The binder covers a mostly helical surface of a bacterial HTH hxlR-type domain-containing protein, along with the target's N-terminal loop. The patch is rich in glutamate and also presents aspartate, lysine, arginine, glutamine and methionine.

Target sequence: MKEAVKCSLESVLQMIAGKWKMIIIWHLGSGKKRYGELKKLIPNVNEKMLISSLRELEADMLIVRKAYTNIPPKVEYSLSRQGKSLSPLICALNTWGKKHL

Starting nanobody (VHH): EVQLLESGGGEVQPGGSLRLSCAASGFTFSSNLLHWYRQAPGKQREWVSTIFTDGRAGYASSVKGRFTISRDNAKNTLYLQMSSLRAEDTAVYYCAKRGPLGVKPGNGYYWGQGTLVTVKP

The two are predicted to dock like this:
């Protein structure tokens, strides 16, 4: 049995749906952040969920993970070019929510 | 039914090359992002590379410059050209695609059975 053909919106949702992915992208819109900074900005996410969400976003090429060889090790997250193109849409959702909810 | 079948793994010396293939069926290949992941013994499965429908590609930093992902939409086949192989590249390599929204919890992936790559001196 073949998987049904999906529309572009469904493809987008496959990349950004879930509890935390759009919130992560929204916070990275203001610039690169370390793991601990993201955790503070999203206080309701547990570490397992934050780590898994970041890995999936990286695999979908919406964020870039940059690991430095410093001591102690430094890992930063930022939006990719593709992730930056989504940021205005996510901001628009936030604005809509403020207005209607 | 979605099927993904990896091939091309084997043993190779450090610095060597291998080309992995993933034969795909049961979905519209040309409309889907496709991924390579790998899992070394005792480690979590890790992302290696992704290719978009238009051929744009991205790589984990550990493989960038050494691995090249490609796709042949006419043959429904995903490839991973691996060069300058190192001991840390030893793993089972999987091709993957994201499953449909709402069919599996958390937007799960369809996975192949994997193909073993062993880099030995």
């Amino acid at each position: 049995m073949k998987e049904a053909v999906k529309c572009s919106l469904e493809s987008v949702l496959q990349m950004i749906a879930g509890k935390w992915k759009m919130i992560i992208i929204w916070h990275l819109g203001s610039g690169k952040k370390r793991y601990g900074e993201l955790k503070k900005l999203i206080p309701n996410v547990n570490e397992k969920m934050l780590i898994s969400s970041l890995r999936e976003l990286e695999a979908d090429m919406l964020i870039v993970r940059k690991a430095y060889t410093n001591i102690p090790p430094k890992v930063e997250y930022s939006l990719s070019r593709q992730g930056k193109s989504l940021s205005p849409l996510i901001c628009a959702l936030n604005t809509w929510g403020k207005k209607h909810l | 039914e979605v099927q993904l079948l990896e091939s091309g793994g084997g043993e190779v010396q450090p610095g060597g090359s291998l080309r992995l293939s993933c034969a795909a069926s049961g979905f519209t290949f040309s409309s889907n992002l496709l991924h390579w992941y790998r899992q070394a013994p005792g480690k979590q499965r890790e992302w290696v590379s992704t290719i978009f429908t238009d051929g744009r590609a991205g790589y984990a930093s550990s493989v960038k410059g050494r691995f090249t992902i490609s796709r042949d939409n006419a043959k429904n086949t995903l490839y991973l050209q691996m060069s300058s192989l190192r001991a840390e590249d030893t793993a089972v390599y999987y091709c993957a695609k994201r499953g449909p929204l709402g069919v599996k919890p958390g937007n799960g992936y369809y996975w192949g059975q994997g193909t073993l790559v062993t880099v030995k001196p």

All structures and outcomes here come from comparing computed models, and none is measured. Residues are numbered sequentially along each chain, without an antibody scheme. Each step makes one mutation in the template, the best binder so far.

Step 1. The binder's P100, in CDR3, rests against target E3. What does P100G do to binding?

Result: Predicted binding weakens sharply, and the variant cannot be placed reliably on the target. Glycine offers no side chain for packing and may make the loop too flexible. The starting design remains the template.

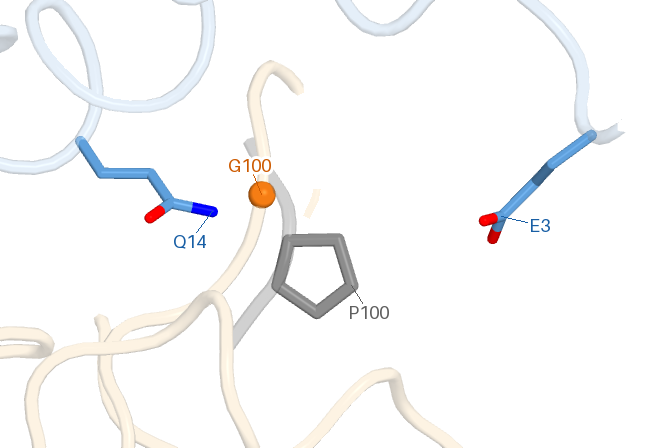
P100G beside target E3 and Q14, with the old side chain in gray, the new one in orange and target residues in blue. Each close-up shows one of several predicted models, with close polar atoms joined by dashes; only those that persist from model to model count as bonds in the text.

Step 2. K104, in CDR3, has no consistent contact with the target. Claim: the K104P variant and the template bind about equally. True or false?

Result: False; the variant is predicted to bind worse and is dropped. Its position on the target is uncertain. No lost contact explains this, though proline may force an unsuitable bend in the loop.

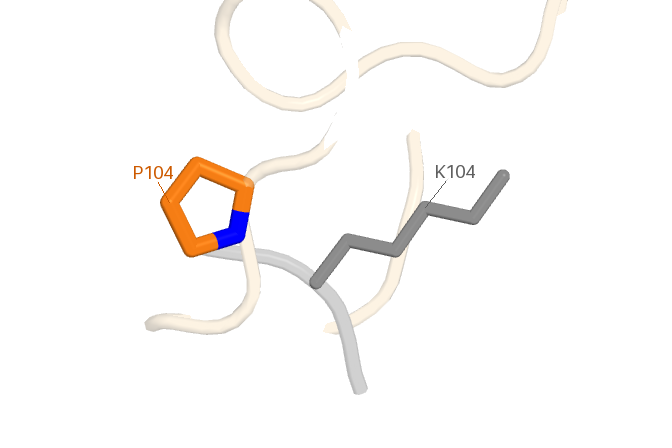
K104P, with no target residue near enough to draw.

Step 3. R56, in CDR2, grazes target Q82. If the R56Y variant were made, would it lose grip on the target?

Result: Yes, its modelled grip loosens greatly, so R56 stays. No dependable complex emerges. With so little contact to lose, the trouble may be fitting a rigid aromatic ring at this edge.

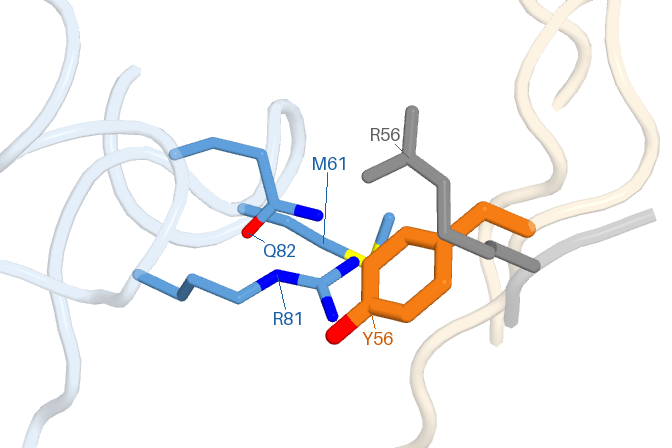
R56Y with target M61, R81 and Q82.

Step 4. N107, in CDR3, lightly brushes target L13, Q14 and A17. How does N107Y affect binding?

Result: It weakens predicted binding, and the template stands. The variant's placement is doubtful, so crowding by the larger tyrosine is only a guess.

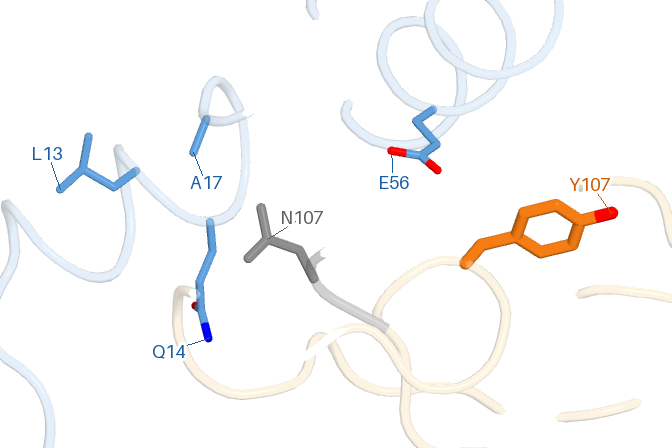
N107Y laid onto the template's pose, with target L13, Q14, A17 and E56.

Step 5. F52, in CDR2, lies against target M61. Claim: F52Q leaves binding about the same. True or false?

Result: False; the variant is predicted to bind better and becomes the template. Q52 keeps the packing against M61 and adds a hydrogen bond to target Q82. Glutamine probably suits this mixed patch because its methylene groups can meet methionine while its amide finds a polar partner.

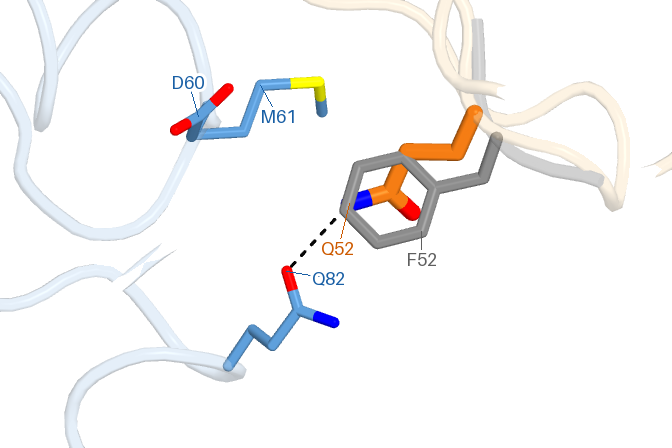
F52Q with target D60, M61 and Q82.

Step 6. R98, in CDR3, forms a salt bridge with target D60, lies against target Q14 and hydrogen-bonds to its backbone. It also sits near the target's positive K21. Would R98T loosen the binder's grip?

Result: Yes, the predicted loss is large, and R98 is kept. The variant has no convincing placement. Short, neutral threonine cannot replace the salt bridge, which likely outweighs any relief from repulsion by K21.

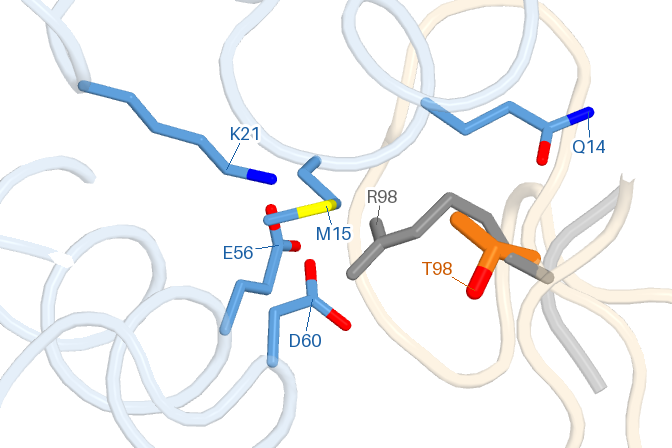
R98T with target Q14, M15, K21, E56 and D60.

Step 7. G26, in CDR1, makes marginal contact with target M1 and E3. What does G26K do to binding?

Result: Nothing notable; predicted binding holds steady, and the template is unchanged. The lysine finds no lasting partner, suggesting that added positive charge does little unless it engages an acidic group.

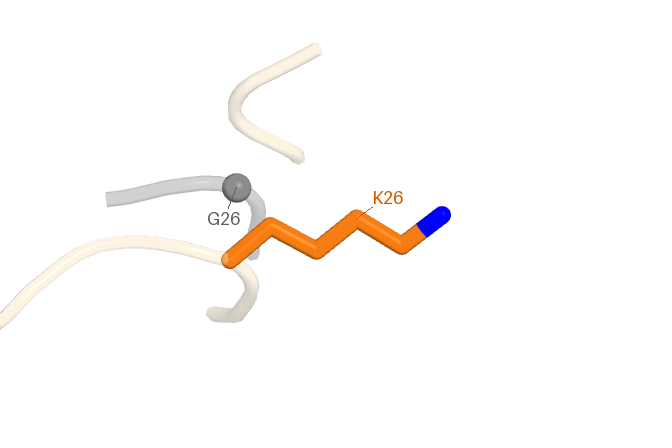
G26K, with no target residue within drawing range.

Step 8. The binder's P100 still leans on target E3. Claim: the P100E variant binds about as well as the template. True or false?

Result: False; its computed binding is worse, and it is set aside. E100 forms a salt bridge with target K6, and binder R98 gains one with target E56, but binder K97 loses its bridge to target E3. Another negative charge in this acidic neighbourhood may cost more than the new pairs return.

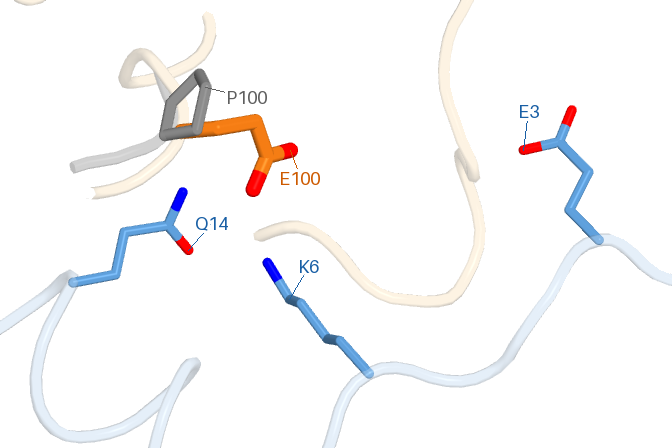
P100E with target E3, K6 and Q14.

Step 9. T50, in CDR2, hydrogen-bonds to the backbone of target A59 and nestles against target M61. If the T50V variant were made, would it lose grip?

Result: Yes, its grip is expected to loosen greatly, so T50 stays. The modelled arrangement is unreliable. Valine is nearly threonine's size but lacks the hydroxyl, which points to the hydrogen bond as the important feature.

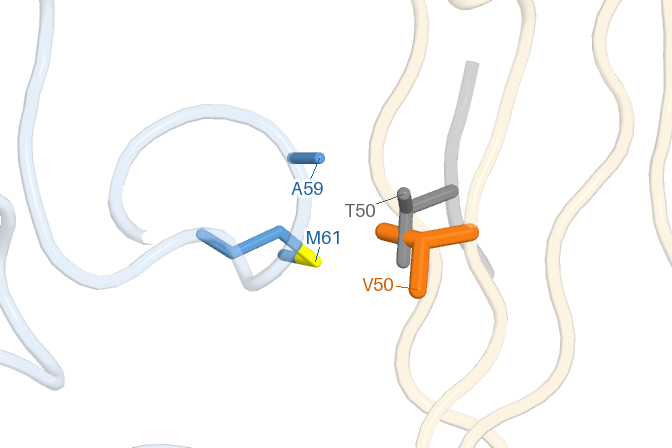
T50V with target A59 and M61.

Step 10. Back in CDR3, P100 has its ring against target E3. What effect does P100R have on binding?

Result: It strengthens predicted binding and joins F52Q in the template. R100 forms a salt bridge with target E10 and stretches along target E3, A4, K6 and E10. It hydrogen-bonds to the backbone of A4, and its own backbone bonds to E3. Binder V2 now meets E3, while binder L101 trades packing against target L13 for a backbone hydrogen bond to E10. Arginine's length and positive charge both seem to suit this acidic stretch.

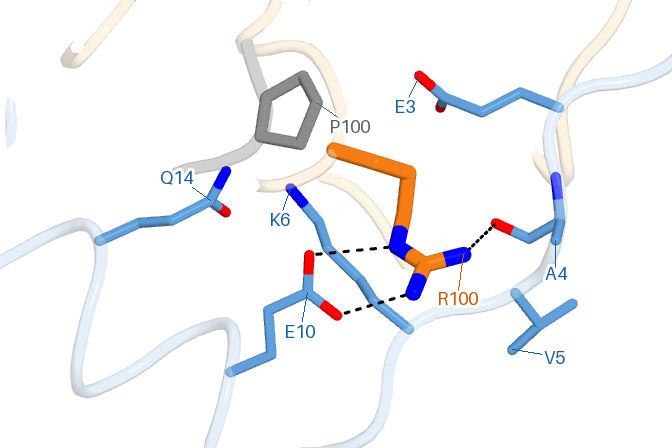
P100R with target E3, A4, V5, K6, E10 and Q14.

Step 11. G99, in CDR3, hydrogen-bonds through its backbone to target Q14. Claim: G99Q makes little difference to binding. True or false?

Result: False; modelled binding is worse, and G99 is retained. The bond to Q14 survives, and binder N32, R98 and L101 gain contacts with target K6, E56 and L13, respectively. However, binder R100 loses its backbone bond to target E3 and its packing against A4 and K6. A side chain at 99 may shift the neighbouring arginine out of place.

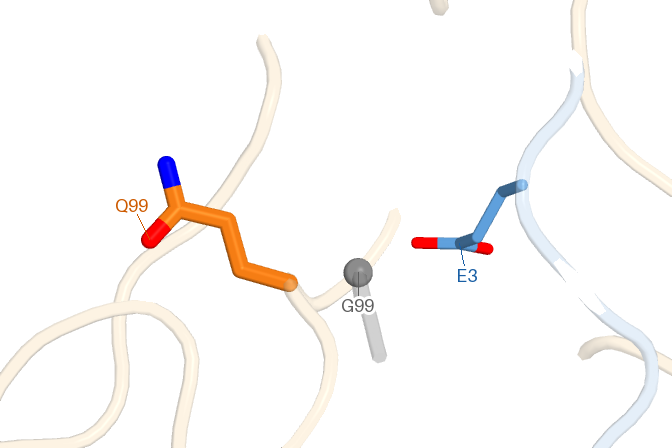
G99Q with target E3.

Step 12. T28, in CDR1, skims target K2 and V5. Would the T28N variant hold the target less tightly?

Result: Yes, its predicted grip loosens, and the template keeps T28. N28 makes no stable contact, and binder R100 no longer rests on target A4. The mutation may disturb the fit against the target's N-terminal loop.

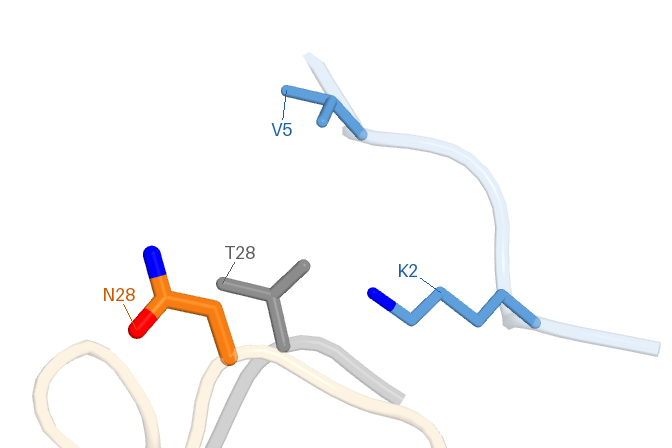
T28N with target K2 and V5.

Step 13. The binder's T50 retains its hydrogen bond to the target's A59 backbone and its packing against M61. What does T50W do to binding?

Result: Predicted binding falls steeply, and the variant is discarded. It has no trustworthy bound position. Like valine, tryptophan removes the hydroxyl, and its bulk probably adds crowding.

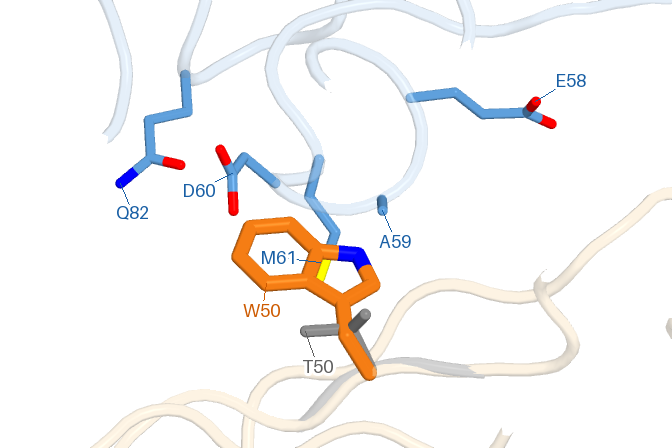
T50W laid onto the template's pose, with target E58, A59, D60, M61 and Q82.

Step 14. L33, in CDR1, only just reaches target D60. Claim: the L33N variant and the template bind about equally. True or false?

Result: False; the variant is predicted to bind better, and L33N is carried forward. N33 has no persistent target contact, but binder K97 is no longer close to the like-charged target K6. Reduced repulsion may help, as may a more polar residue near D60, though the contacts do not fully explain the gain.

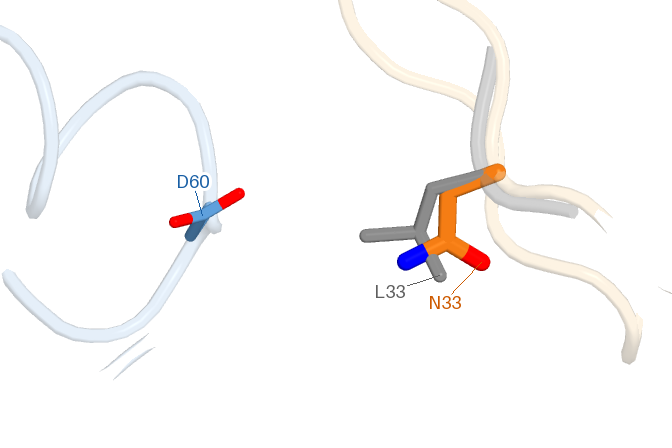
L33N with target D60.

Step 15. In the current template, CDR2's R56 brushes target M61. If the R56N variant were made, would it lose grip?

Result: No, its computed grip stays about the same, and the template stands. N56 touches M61 just as lightly, and binder N107 gains packing against target Q14. Alongside R56Y, this suggests that the charge is dispensable here but a bulky ring fits poorly.

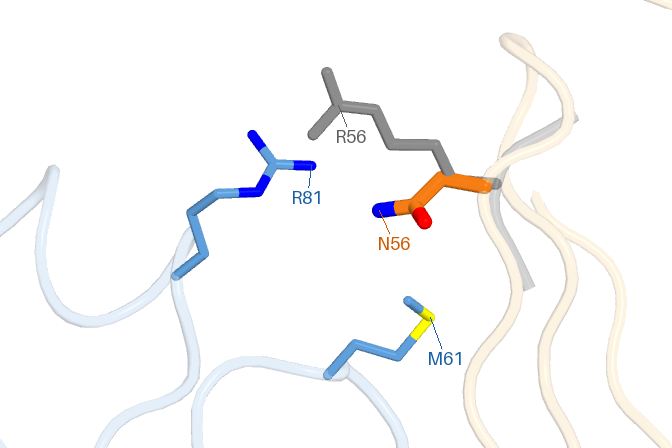
R56N with target M61 and R81.

Step 16. The binder's R100 now lies along target E3, K6 and E10, with a salt bridge to E10. What does the reversion R100P do to binding?

Result: It weakens predicted binding, so R100 stays. Proline merely grazes target Q14, binder V2 loses target E3, and binder L101 loses its hydrogen bond and packing with E10. Contacts from binder R98 to target E56 and from L101 to target L13 return, but apparently cannot replace the network around arginine.

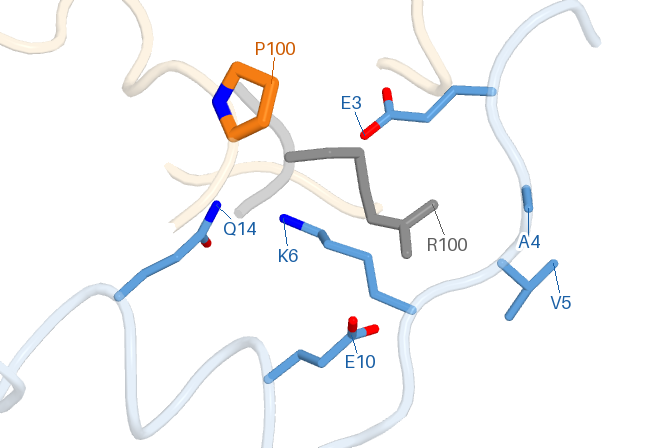
R100P with target E3, A4, V5, K6, E10 and Q14.

Step 17. The template's R100 has the same packing and the same salt bridge to target E10. Claim: R100E leaves binding about equal. True or false?

Result: False; the variant is expected to bind worse and is not adopted. E100 makes only faint contact with target K6 and Q14. Binder L101 regains target L13, but binder E1 loses its backbone bond with target M1, and binder V2 and G26 lose contacts with target E3. Repulsion from E3 and E10 plausibly unsettles the target's N-terminal loop.

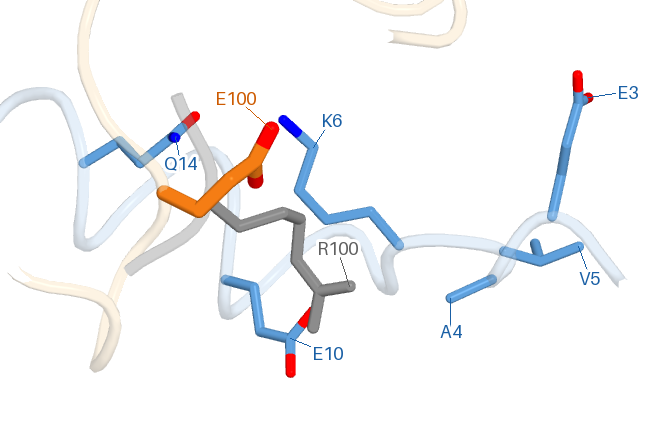
R100E with target E3, A4, V5, K6, E10 and Q14.

The best design is L33N/F52Q/P100R, which has a confidently modelled interface and is predicted to bind far better than the starting nanobody.

Final sequence: EVQLLESGGGEVQPGGSLRLSCAASGFTFSSNNLHWYRQAPGKQREWVSTIQTDGRAGYASSVKGRFTISRDNAKNTLYLQMSSLRAEDTAVYYCAKRGRLGVKPGNGYYWGQGTLVTVKP

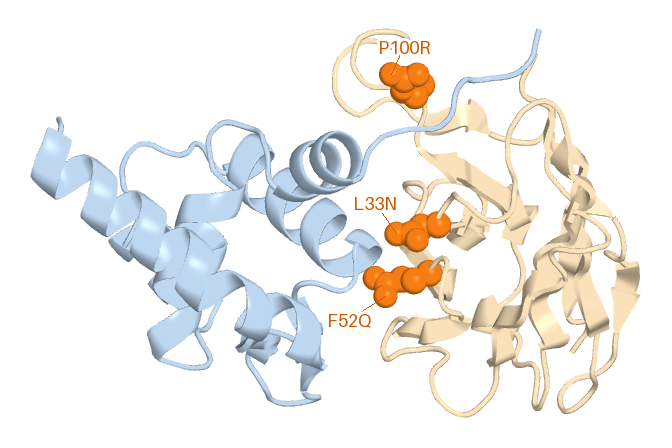
The final complex, with the target in pale blue, the binder in pale orange and the side chains changed by L33N/F52Q/P100R as orange spheres.

Against this target, the predictions favor positive CDR3 side chains that meet specific acids: binder K97 with target E3, R98 with D60, and R100 with E10. Alongside them, the backbones of binder G99 and L101 bond to target Q14 and E10. In CDR2, they favor polar residues that both pack against target M61 and make a hydrogen bond: a small hydroxyl-bearing T50 for the target's A59 backbone, and Q52 for target Q82. Framework Q44 and W47, never varied, cover target R55, E58 and A59. In CDR1, asparagine is preferred to leucine at 33.

The predictions disfavor glycine or glutamate at binder position 100, threonine in place of R98, and loss of the hydroxyl at 50. They also argue against glutamine at 99, proline at 104, asparagine at 28, and tyrosine at 56 or 107, so even positions with little side-chain contact deserve care.